The target is a bacterial O-acetyl-ADP-ribose deacetylase.

Target sequence: MLEACRRLGGCPTGEARLTEGYLLPARYVIHTVGPVWQGGDCGEPALLAACYRNSLALAARQGVASIAFPAISCGVYGYPLEAACALAVTTLRHWLSGCDHPLLEVRLVAFDALALRAYQRALEA

Starting antibody Fv, numbered sequentially along each chain: VH: QVHLVQSGAEVKEPGSSVTVSCKASGGTFRNSRFSWVRQAPGQGLEWMGGILLVLDIVTSAQRFQGRVTFTADESTTTVYMDLSSLRSDDTAVYYCARKELDIGELITIILAGPMESWGQGTLVTVSS VL: EIVMTQSPATLSLSSGERATLSCRASRSVNSYLAWYQQKPGQAPRLLIYDASKRATGFSARFAGSGSGTEFTLTISSLQSEDSAIYYCQQLPRPRSLTFGQGTKVEIK

Modelled complex:
Amino acid sequence: MLEACRRLGGCPTGEARLTEGYLLPARYVIHTVGPVWQGGDCGEPALLAACYRNSLALAARQGVASIAFPAISCGVYGYPLEAACALAVTTLRHWLSGCDHPLLEVRLVAFDALALRAYQRALEA
Amino acid sequence: QVHLVQSGAEVKEPGSSVTVSCKASGGTFRNSRFSWVRQAPGQGLEWMGGILLVLDIVTSAQRFQGRVTFTADESTTTVYMDLSSLRSDDTAVYYCARKELDIGELITIILAGPMESWGQGTLVTVSS
Amino acid sequence: EIVMTQSPATLSLSSGERATLSCRASRSVNSYLAWYQQKPGQAPRLLIYDASKRATGFSARFAGSGSGTEFTLTISSLQSEDSAIYYCQQLPRPRSLTFGQGTKVEIK
Repeated sequence: MLEACRRLGGCPTGEARLTEGYLLPARYVIHTVGPVWQGGDCGEPALLAACYRNSLALAARQGVASIAFPAISCGVYGYPLEAACALAVTTLRHWLSGCDHPLLEVRLVAFDALALRAYQRALEA
Repeated sequence: QVHLVQSGAEVKEPGSSVTVSCKASGGTFRNSRFSWVRQAPGQGLEWMGGILLVLDIVTSAQRFQGRVTFTADESTTTVYMDLSSLRSDDTAVYYCARKELDIGELITIILAGPMESWGQGTLVTVSS
Repeated sequence: EIVMTQSPATLSLSSGERATLSCRASRSVNSYLAWYQQKPGQAPRLLIYDASKRATGFSARFAGSGSGTEFTLTISSLQSEDSAIYYCQQLPRPRSLTFGQGTKVEIK
């Protein structure tokens, strides 16, 4: 996991890199670096959306059928949870409707009940 | 638990339009992918497209683009297929089918999957 | 895009025999393949999903196998109620779900 990431070199914010899953249950691991929240005026929303788009593009190029996302940037990086979940859902909606892709399943993994409710509200909007 | 009940048979003139409705019961309506499949007499199954409600994504098979529209009414838990500019080779039984999403402890959005529940079918006859 | 080809077109067997139905994809579909059973005058029923997992309500006499481009549905000890048309369907392209043309199974 971390070893494979080091062999790929660094990953700029908003970009994504793909490695094999090695000992993980997933077939592949996609590494993406989300923005650190600095108030919203430093391009953080665009960079977060790029994390989702670039990860989806890598998964589609690899021909995988399923992908799972954590709440990118919502932990130590401080991105406001409601806004991040809304952005994730909006980005998924736009990307998945705009091209032919091999994905059959997308999972949004909520680390707690607040994140789960934030995703649910975003899906209902 | 999940049931799909379709509107009744229709006889149509060439050049007209038809709307087939499919009322869903059971499960959570918005947590579903609905698909439409038709079958001409003596022929196989033909996927027409459908709607993924949770993301509001509508997909039409290329051969029907420009002629088919898929819509949903959440207040009546009903999905609709509208097919326009009817021709005699549109005579077929039209099926709706449903795949429910797994919304338990994880948010899992099923973009494609097997058609688990089927309506009874609606015969549309286009007179020549 | 992905063409699904089934063979044979018709399989006419005696009760109790083993039926073998083939489905070939023009490109790999990995294990994302479904089989449906359709009896005359009825809607299709999901029989097999993920190439080999049997849907609820079907006997263990039905078994699916294969991956990539070659898939097989086997009915061990054919019963009269198994007389139907069987369709395979590829699933890895959510914008283009295609069916095979069907294999009719008859009891002679």

All structures and binding effects here are inferred by computation, not observed in experiments.

## Design 1: heavy-chain Val58Pro

For the heavy-chain Val58Pro variant, predicted binding improves over the starting antibody. Neither residue makes steady target contact from this CDR-H2 position, and light-chain Pro94 loses its packing on target His101, so the contacts don't explain the gain. Proline may stiffen the loop. This design becomes the reference, the best so far and the base for further edits.

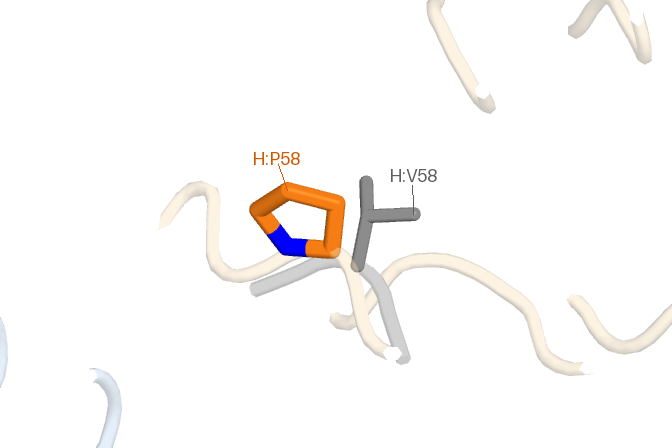
Heavy-chain Val58Pro, with the old side chain gray and the new one orange; target residues, blue in these close-ups, are too distant to appear. Dashes in these pictures mark polar contacts in a single prediction; the discussion ignores those that don't recur across predictions.

## Design 2: heavy-chain Arg33Leu and Leu106Glu

Under heavy-chain Arg33Leu and Leu106Glu, the interface is predicted to become stronger. In CDR-H3, Leu106 packs on target Val109, whereas Glu106 forms a salt bridge with target Arg107. Heavy-chain Gly104 also gains a backbone hydrogen bond to target Gln120. The charge pairing is a plausible cause, since CDR-H1 position 33 has no steady contact either way, but neither edit is tested alone. Both enter the reference.

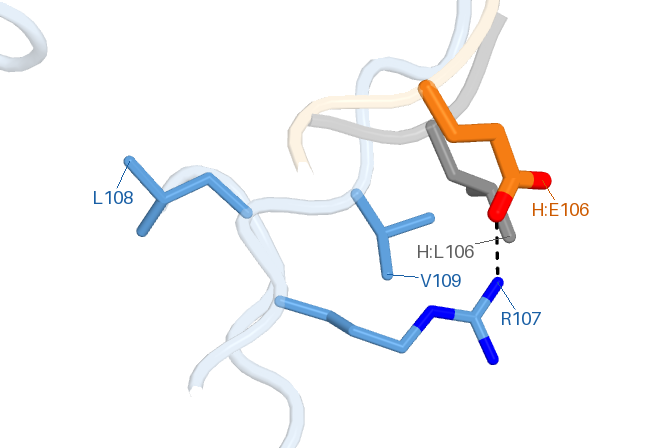
Heavy-chain Leu106Glu beside target Arg107, Leu108 and Val109.

## Design 3: heavy-chain Ile107Trp and light-chain Pro92Lys

Heavy-chain Ile107Trp with light-chain Pro92Lys appears to impair predicted binding. Ile107 pairs its backbone with target Leu108 and nestles against Leu108, Leu116, Tyr119 and Leu123. Tryptophan keeps the pairing and hydrogen-bonds to the Leu116 backbone, but trades packing on Leu108 and Leu116 for Gln120. The heavy-chain Gly104 hydrogen bond also goes.

The ring may be too bulky for this hydrophobic patch, though Lys92, as peripheral in CDR-L3 as the proline, could share the blame. The reference stays.

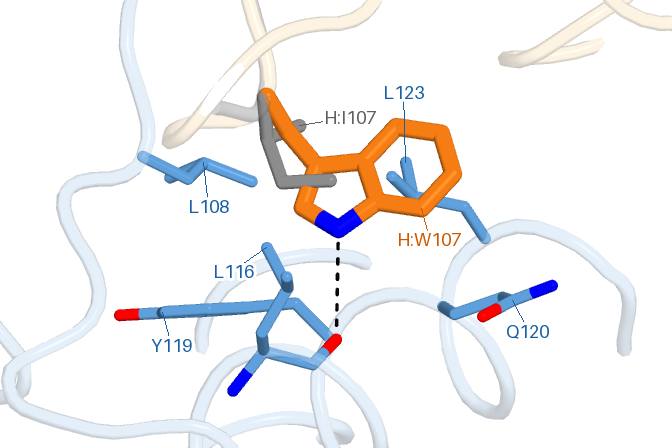
Heavy-chain Ile107Trp among target Leu108, Leu116, Tyr119, Gln120 and Leu123.

## Design 4: heavy-chain Ile57Val and Ile110Pro

Modeled here are heavy-chain Ile57Val and Ile110Pro, which appear to leave binding about the same. In CDR-H2, the smaller valine keeps the packing on target Leu96 and Ser97 and adds Arg93. In CDR-H3, proline only grazes target Leu104 and Glu105, where isoleucine rested on Glu105. Elsewhere, heavy-chain Arg30 gains contact with target Glu124 while the Gly104 hydrogen bond disappears. These shifts may cancel, and neither edit is kept.

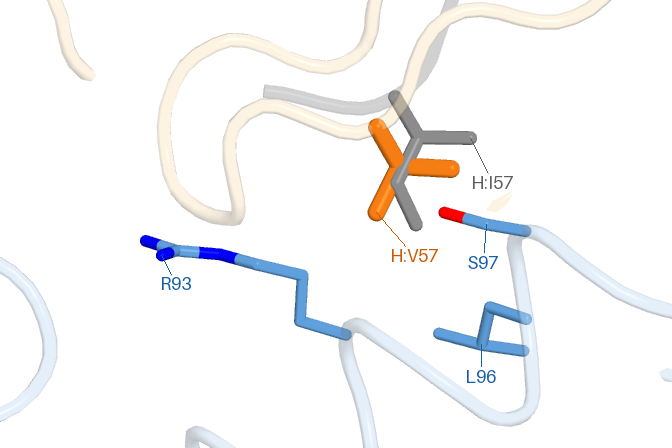
Heavy-chain Ile57Val near target Arg93, Leu96 and Ser97.

## Design 5: heavy-chain Thr108Ile and light-chain Arg95Ser

The heavy-chain Thr108Ile, light-chain Arg95Ser variant is a keeper, predicted to bind better. Like threonine, Ile108 lies on target Glu105 and Arg107, perhaps covering their aliphatic stems more fully.

In CDR-L3, Arg95 hydrogen-bonds to the target Cys99 backbone and leans on Asp100. Serine instead hydrogen-bonds to Asp100, while light-chain Arg93 gains a salt bridge to that aspartate and packs on Pro102. The smaller residue may make room for its neighbor. Both edits join the reference, their shares of the gain unresolved.

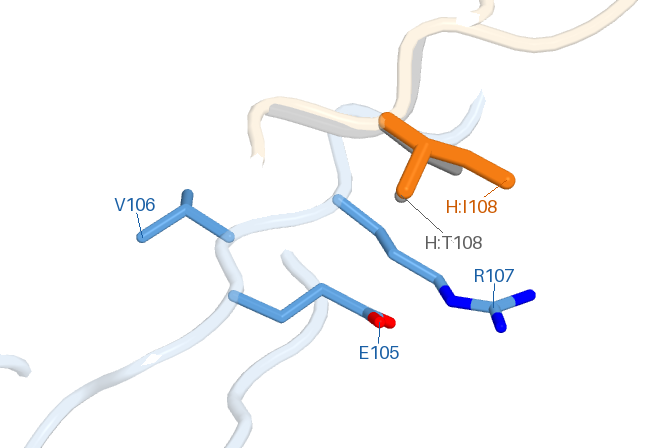
Heavy-chain Thr108Ile against target Glu105, Val106 and Arg107.

## Design 6: heavy-chain Ile109Leu

Predicted binding strength for heavy-chain Ile109Leu seems level with the reference. Leucine preserves this CDR-H3 position's backbone pairing with target Val106 and adds packing on Val106 and Leu123. Heavy-chain Ala112 gains a backbone bond to target Leu104, but light-chain Arg93 loses its salt bridge and Pro102 contact, possibly offsetting the additions. Ile109 stays.

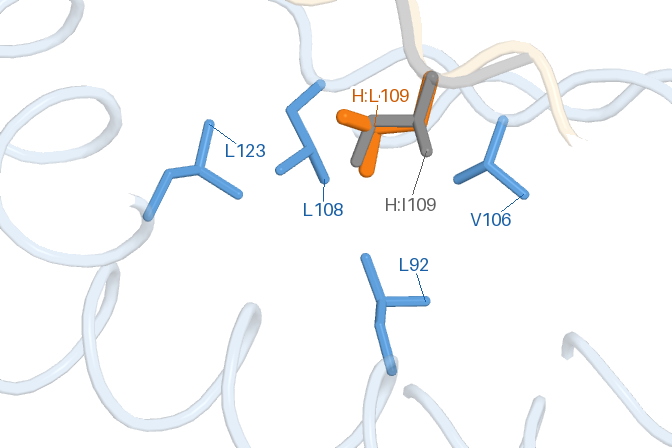
Heavy-chain Ile109Leu with target Leu92, Val106, Leu108 and Leu123.

## Design 7: light-chain Leu91Ile

For the light-chain Leu91Ile variant, modeled binding improves. In CDR-L3, leucine just brushes target Leu104, while isoleucine packs against it. Light-chain Arg93 also picks up target His101. The two side chains are equal in size, so branching nearer the backbone probably fits this hydrophobic spot better. This is the new reference.

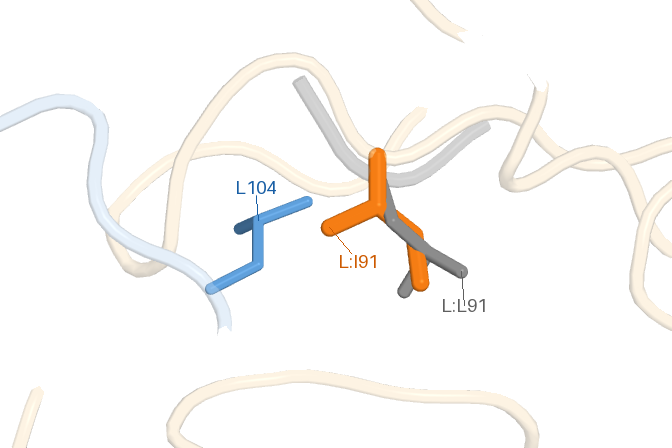
Light-chain Leu91Ile next to target Leu104.

## Design 8: heavy-chain Leu101Asp and Ile110Thr

Under heavy-chain Leu101Asp and Ile110Thr, the interface is expected to be neither stronger nor weaker. CDR-H3 position 101 has no steady target contact with either residue. Thr110 gives up the packing on target Glu105 and only skims Leu104. Small gains may compensate, including heavy-chain Leu111 packing on target Val106 and Ala112 pairing with the Leu104 backbone. The reference is unchanged.

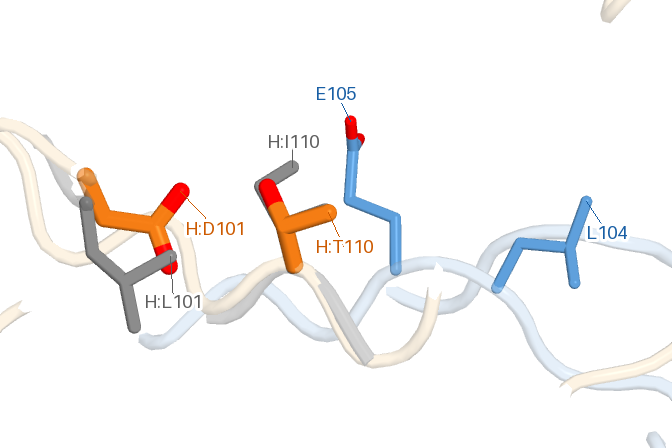
Heavy-chain Ile110Thr and Leu101Asp, with target Leu104 and Glu105.

## Design 9: heavy-chain Gly104Ile and Ala112Leu

Heavy-chain Gly104Ile with Ala112Leu appears to weaken binding in the model. Neither larger CDR-H3 side chain adds packing: position 104 keeps its backbone bond to target Gln120, and position 112 still hardly reaches target Leu104. Heavy-chain Ile103 gains a bond to Gln120, but light-chain Arg93 loses target His101 and Pro102, and light-chain Ser95 loses Asp100. The extra bulk may displace CDR-L3. Both edits are dropped.

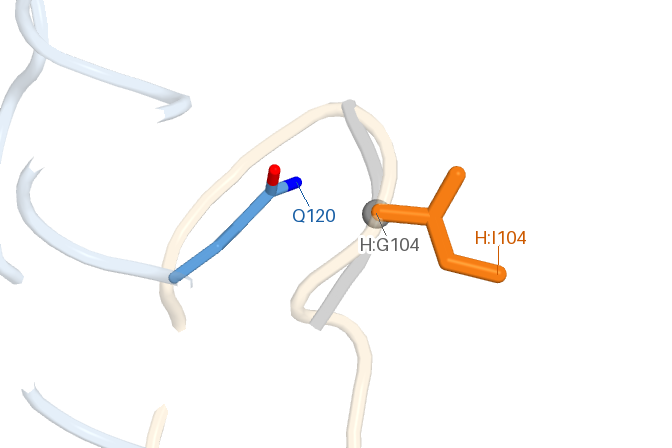
Heavy-chain Gly104Ile beside target Gln120.

## Design 10: heavy-chain Ile108Thr and Ile109Leu

This model combines heavy-chain Ile108Thr and Ile109Leu, and binding appears essentially unaffected. The restored threonine still lies on target Glu105 and Arg107, and Leu109 again adds packing on Val106 and Leu123. Since Ile109Leu alone was also neutral, position 108 seems to accept either residue, hinting that design 5 owed more to its light-chain edit. The reference stands.

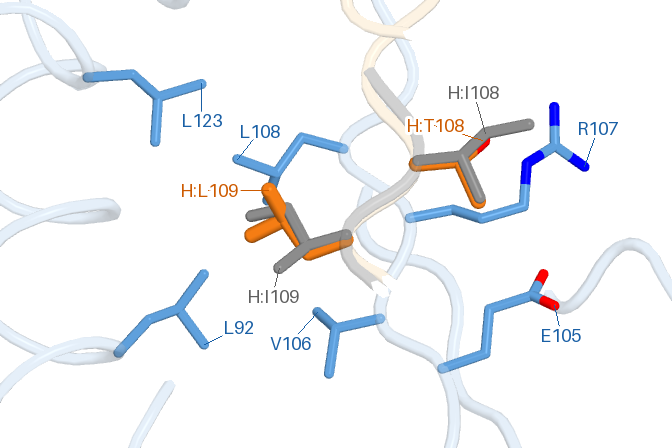
Heavy-chain Ile109Leu and Ile108Thr along target Glu105, Val106, Arg107 and Leu123.

## Design 11: heavy-chain Ile103Gln

The heavy-chain Ile103Gln variant is one to drop, with weaker predicted binding. In CDR-H3, isoleucine packs on target Leu123, whereas glutamine finds no steady partner. The neighboring Gly104 loses its bond to target Gln120, and light-chain Arg93 loses Pro102. A polar amide probably cannot replace the hydrophobic contact holding this part of the loop against the target helix.

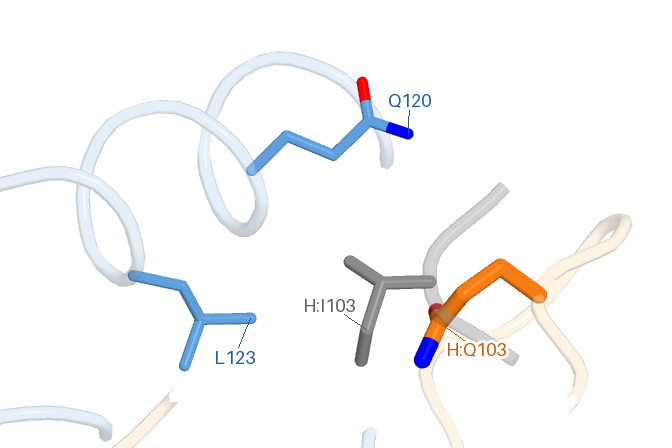
Heavy-chain Ile103Gln near target Gln120 and Leu123.

## Design 12: heavy-chain Arg30His and Ile110Phe

Computed binding strength with heavy-chain Arg30His and Ile110Phe seems on a par with the reference. In CDR-H1, Arg30 hydrogen-bonds to the target Leu123 backbone and packs on Glu124, but sits near the like-charged target Arg93. Histidine keeps the bond and sheds both the packing and the repulsion, perhaps an even trade. Phe110 rests on target Glu105 just as isoleucine does. Neither edit is adopted.

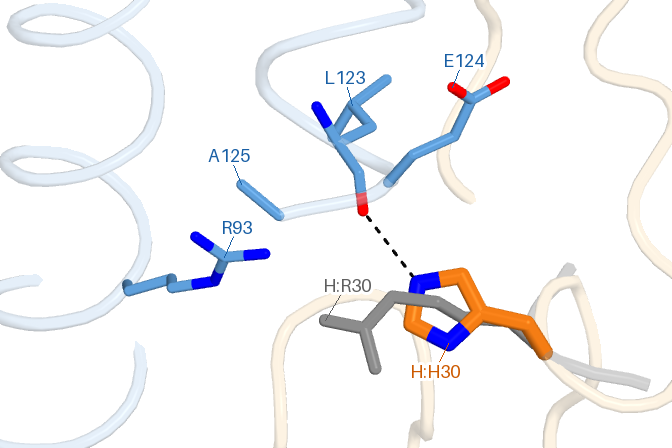
Heavy-chain Arg30His near target Arg93, Leu123 and Glu124.

## Design 13: light-chain Pro94Val and Ser95Asn

With light-chain Pro94Val and Ser95Asn, predicted binding remains about unchanged. Pro94 contacts target His101, Leu103 and Leu104, while valine retains only His101. Asn95 loses serine's bond to Asp100. New hydrogen bonds, from light-chain Arg93 to the His101 backbone and from the heavy-chain Ile103 backbone to target Gln120, may make up the difference. The reference keeps proline and serine.

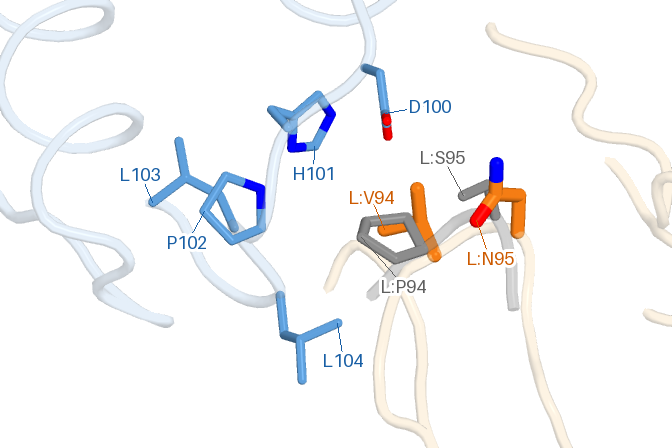
Light-chain Pro94Val and Ser95Asn facing the target loop from Asp100 to Leu104.

## Design 14: heavy-chain Arg30Met and Ala112Phe

Under heavy-chain Arg30Met and Ala112Phe, the modeled interface becomes weaker. Methionine escapes the repulsion but loses all steady contact, including the bond to target Leu123 that histidine preserved. Phe112 packs on target Leu104 where alanine only grazed it. However, light-chain Arg93 loses its salt bridge and His101 contact, and light-chain Pro94 loses target Leu103. As in design 9, bulk at 112 may disturb CDR-L3, though it is never tested alone. Both edits are discarded.

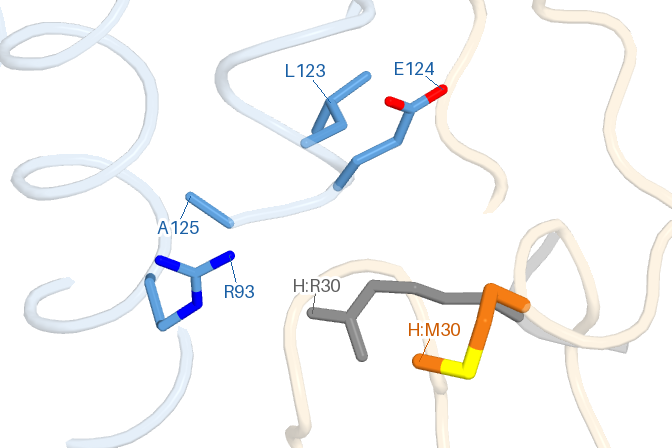
Heavy-chain Arg30Met with target Arg93, Leu123 and Glu124.

## Design 15: light-chain Pro92Val

Light-chain Pro92Val appears to have no appreciable effect on predicted binding. Proline makes only glancing contact with target Pro102, and valine adds an equally faint touch on Leu104. This position seems too peripheral for the swap to matter, and the reference holds.

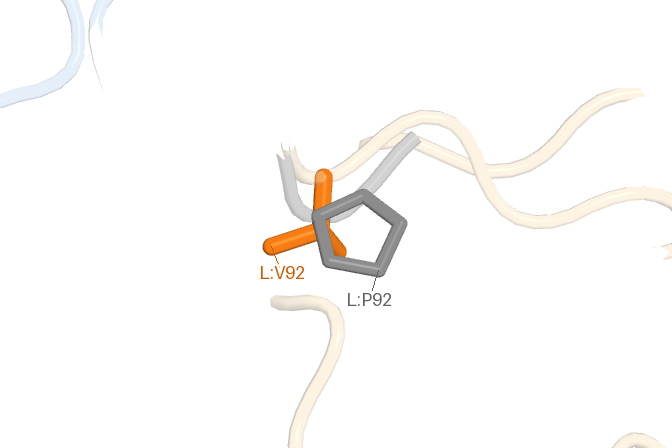
Light-chain Pro92Val, with no target residue near enough to be drawn.

## What the predictions favor

The best overall is design 7, predicted to bind far better than the start, with a confidently modeled interface. It carries heavy-chain Arg33Leu, Val58Pro, Leu106Glu and Thr108Ile, plus light-chain Leu91Ile and Arg95Ser.

Final sequence: VH: QVHLVQSGAEVKEPGSSVTVSCKASGGTFRNSLFSWVRQAPGQGLEWMGGILLVLDIPTSAQRFQGRVTFTADESTTTVYMDLSSLRSDDTAVYYCARKELDIGEEIIIILAGPMESWGQGTLVTVSS VL: EIVMTQSPATLSLSSGERATLSCRASRSVNSYLAWYQQKPGQAPRLLIYDASKRATGFSARFAGSGSGTEFTLTISSLQSEDSAIYYCQQIPRPSSLTFGQGTKVEIK

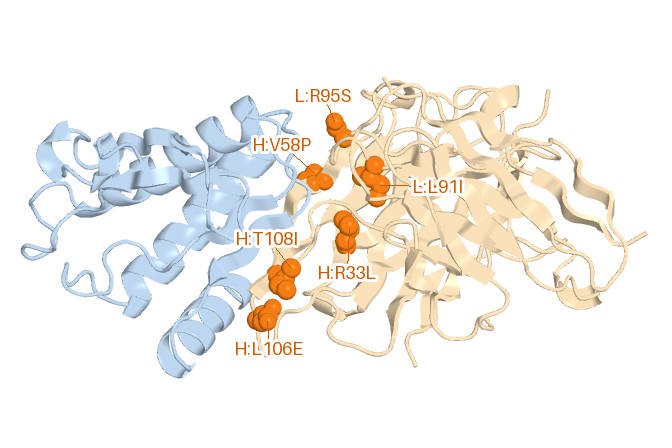
The whole final complex, with the target pale blue, the antibody pale orange and the changed side chains as orange spheres.

The models favor a CDR-H3 that runs along a target strand, with heavy-chain 107, 109 and 111 pairing backbones with target Leu108, Val106 and Leu104. Aliphatic side chains suit heavy-chain 103 and 107 near target Leu123, heavy-chain 57 and 111 near Leu96, and light-chain 91 against Leu104.

Around that core, the predictions favor an acid at heavy-chain 106 for target Arg107, light-chain Arg93 with a smaller neighbor at 95 for target Asp100, and a hydrogen-bond donor at heavy-chain 30 for the Leu123 backbone. Heavy-chain 108 and 110 and light-chain 94 look more forgiving.

The clearest thing to avoid is a polar replacement such as glutamine at heavy-chain 103. Added bulk at heavy-chain 104, 107 or 112 also looks unfavorable, though that evidence comes only from paired edits.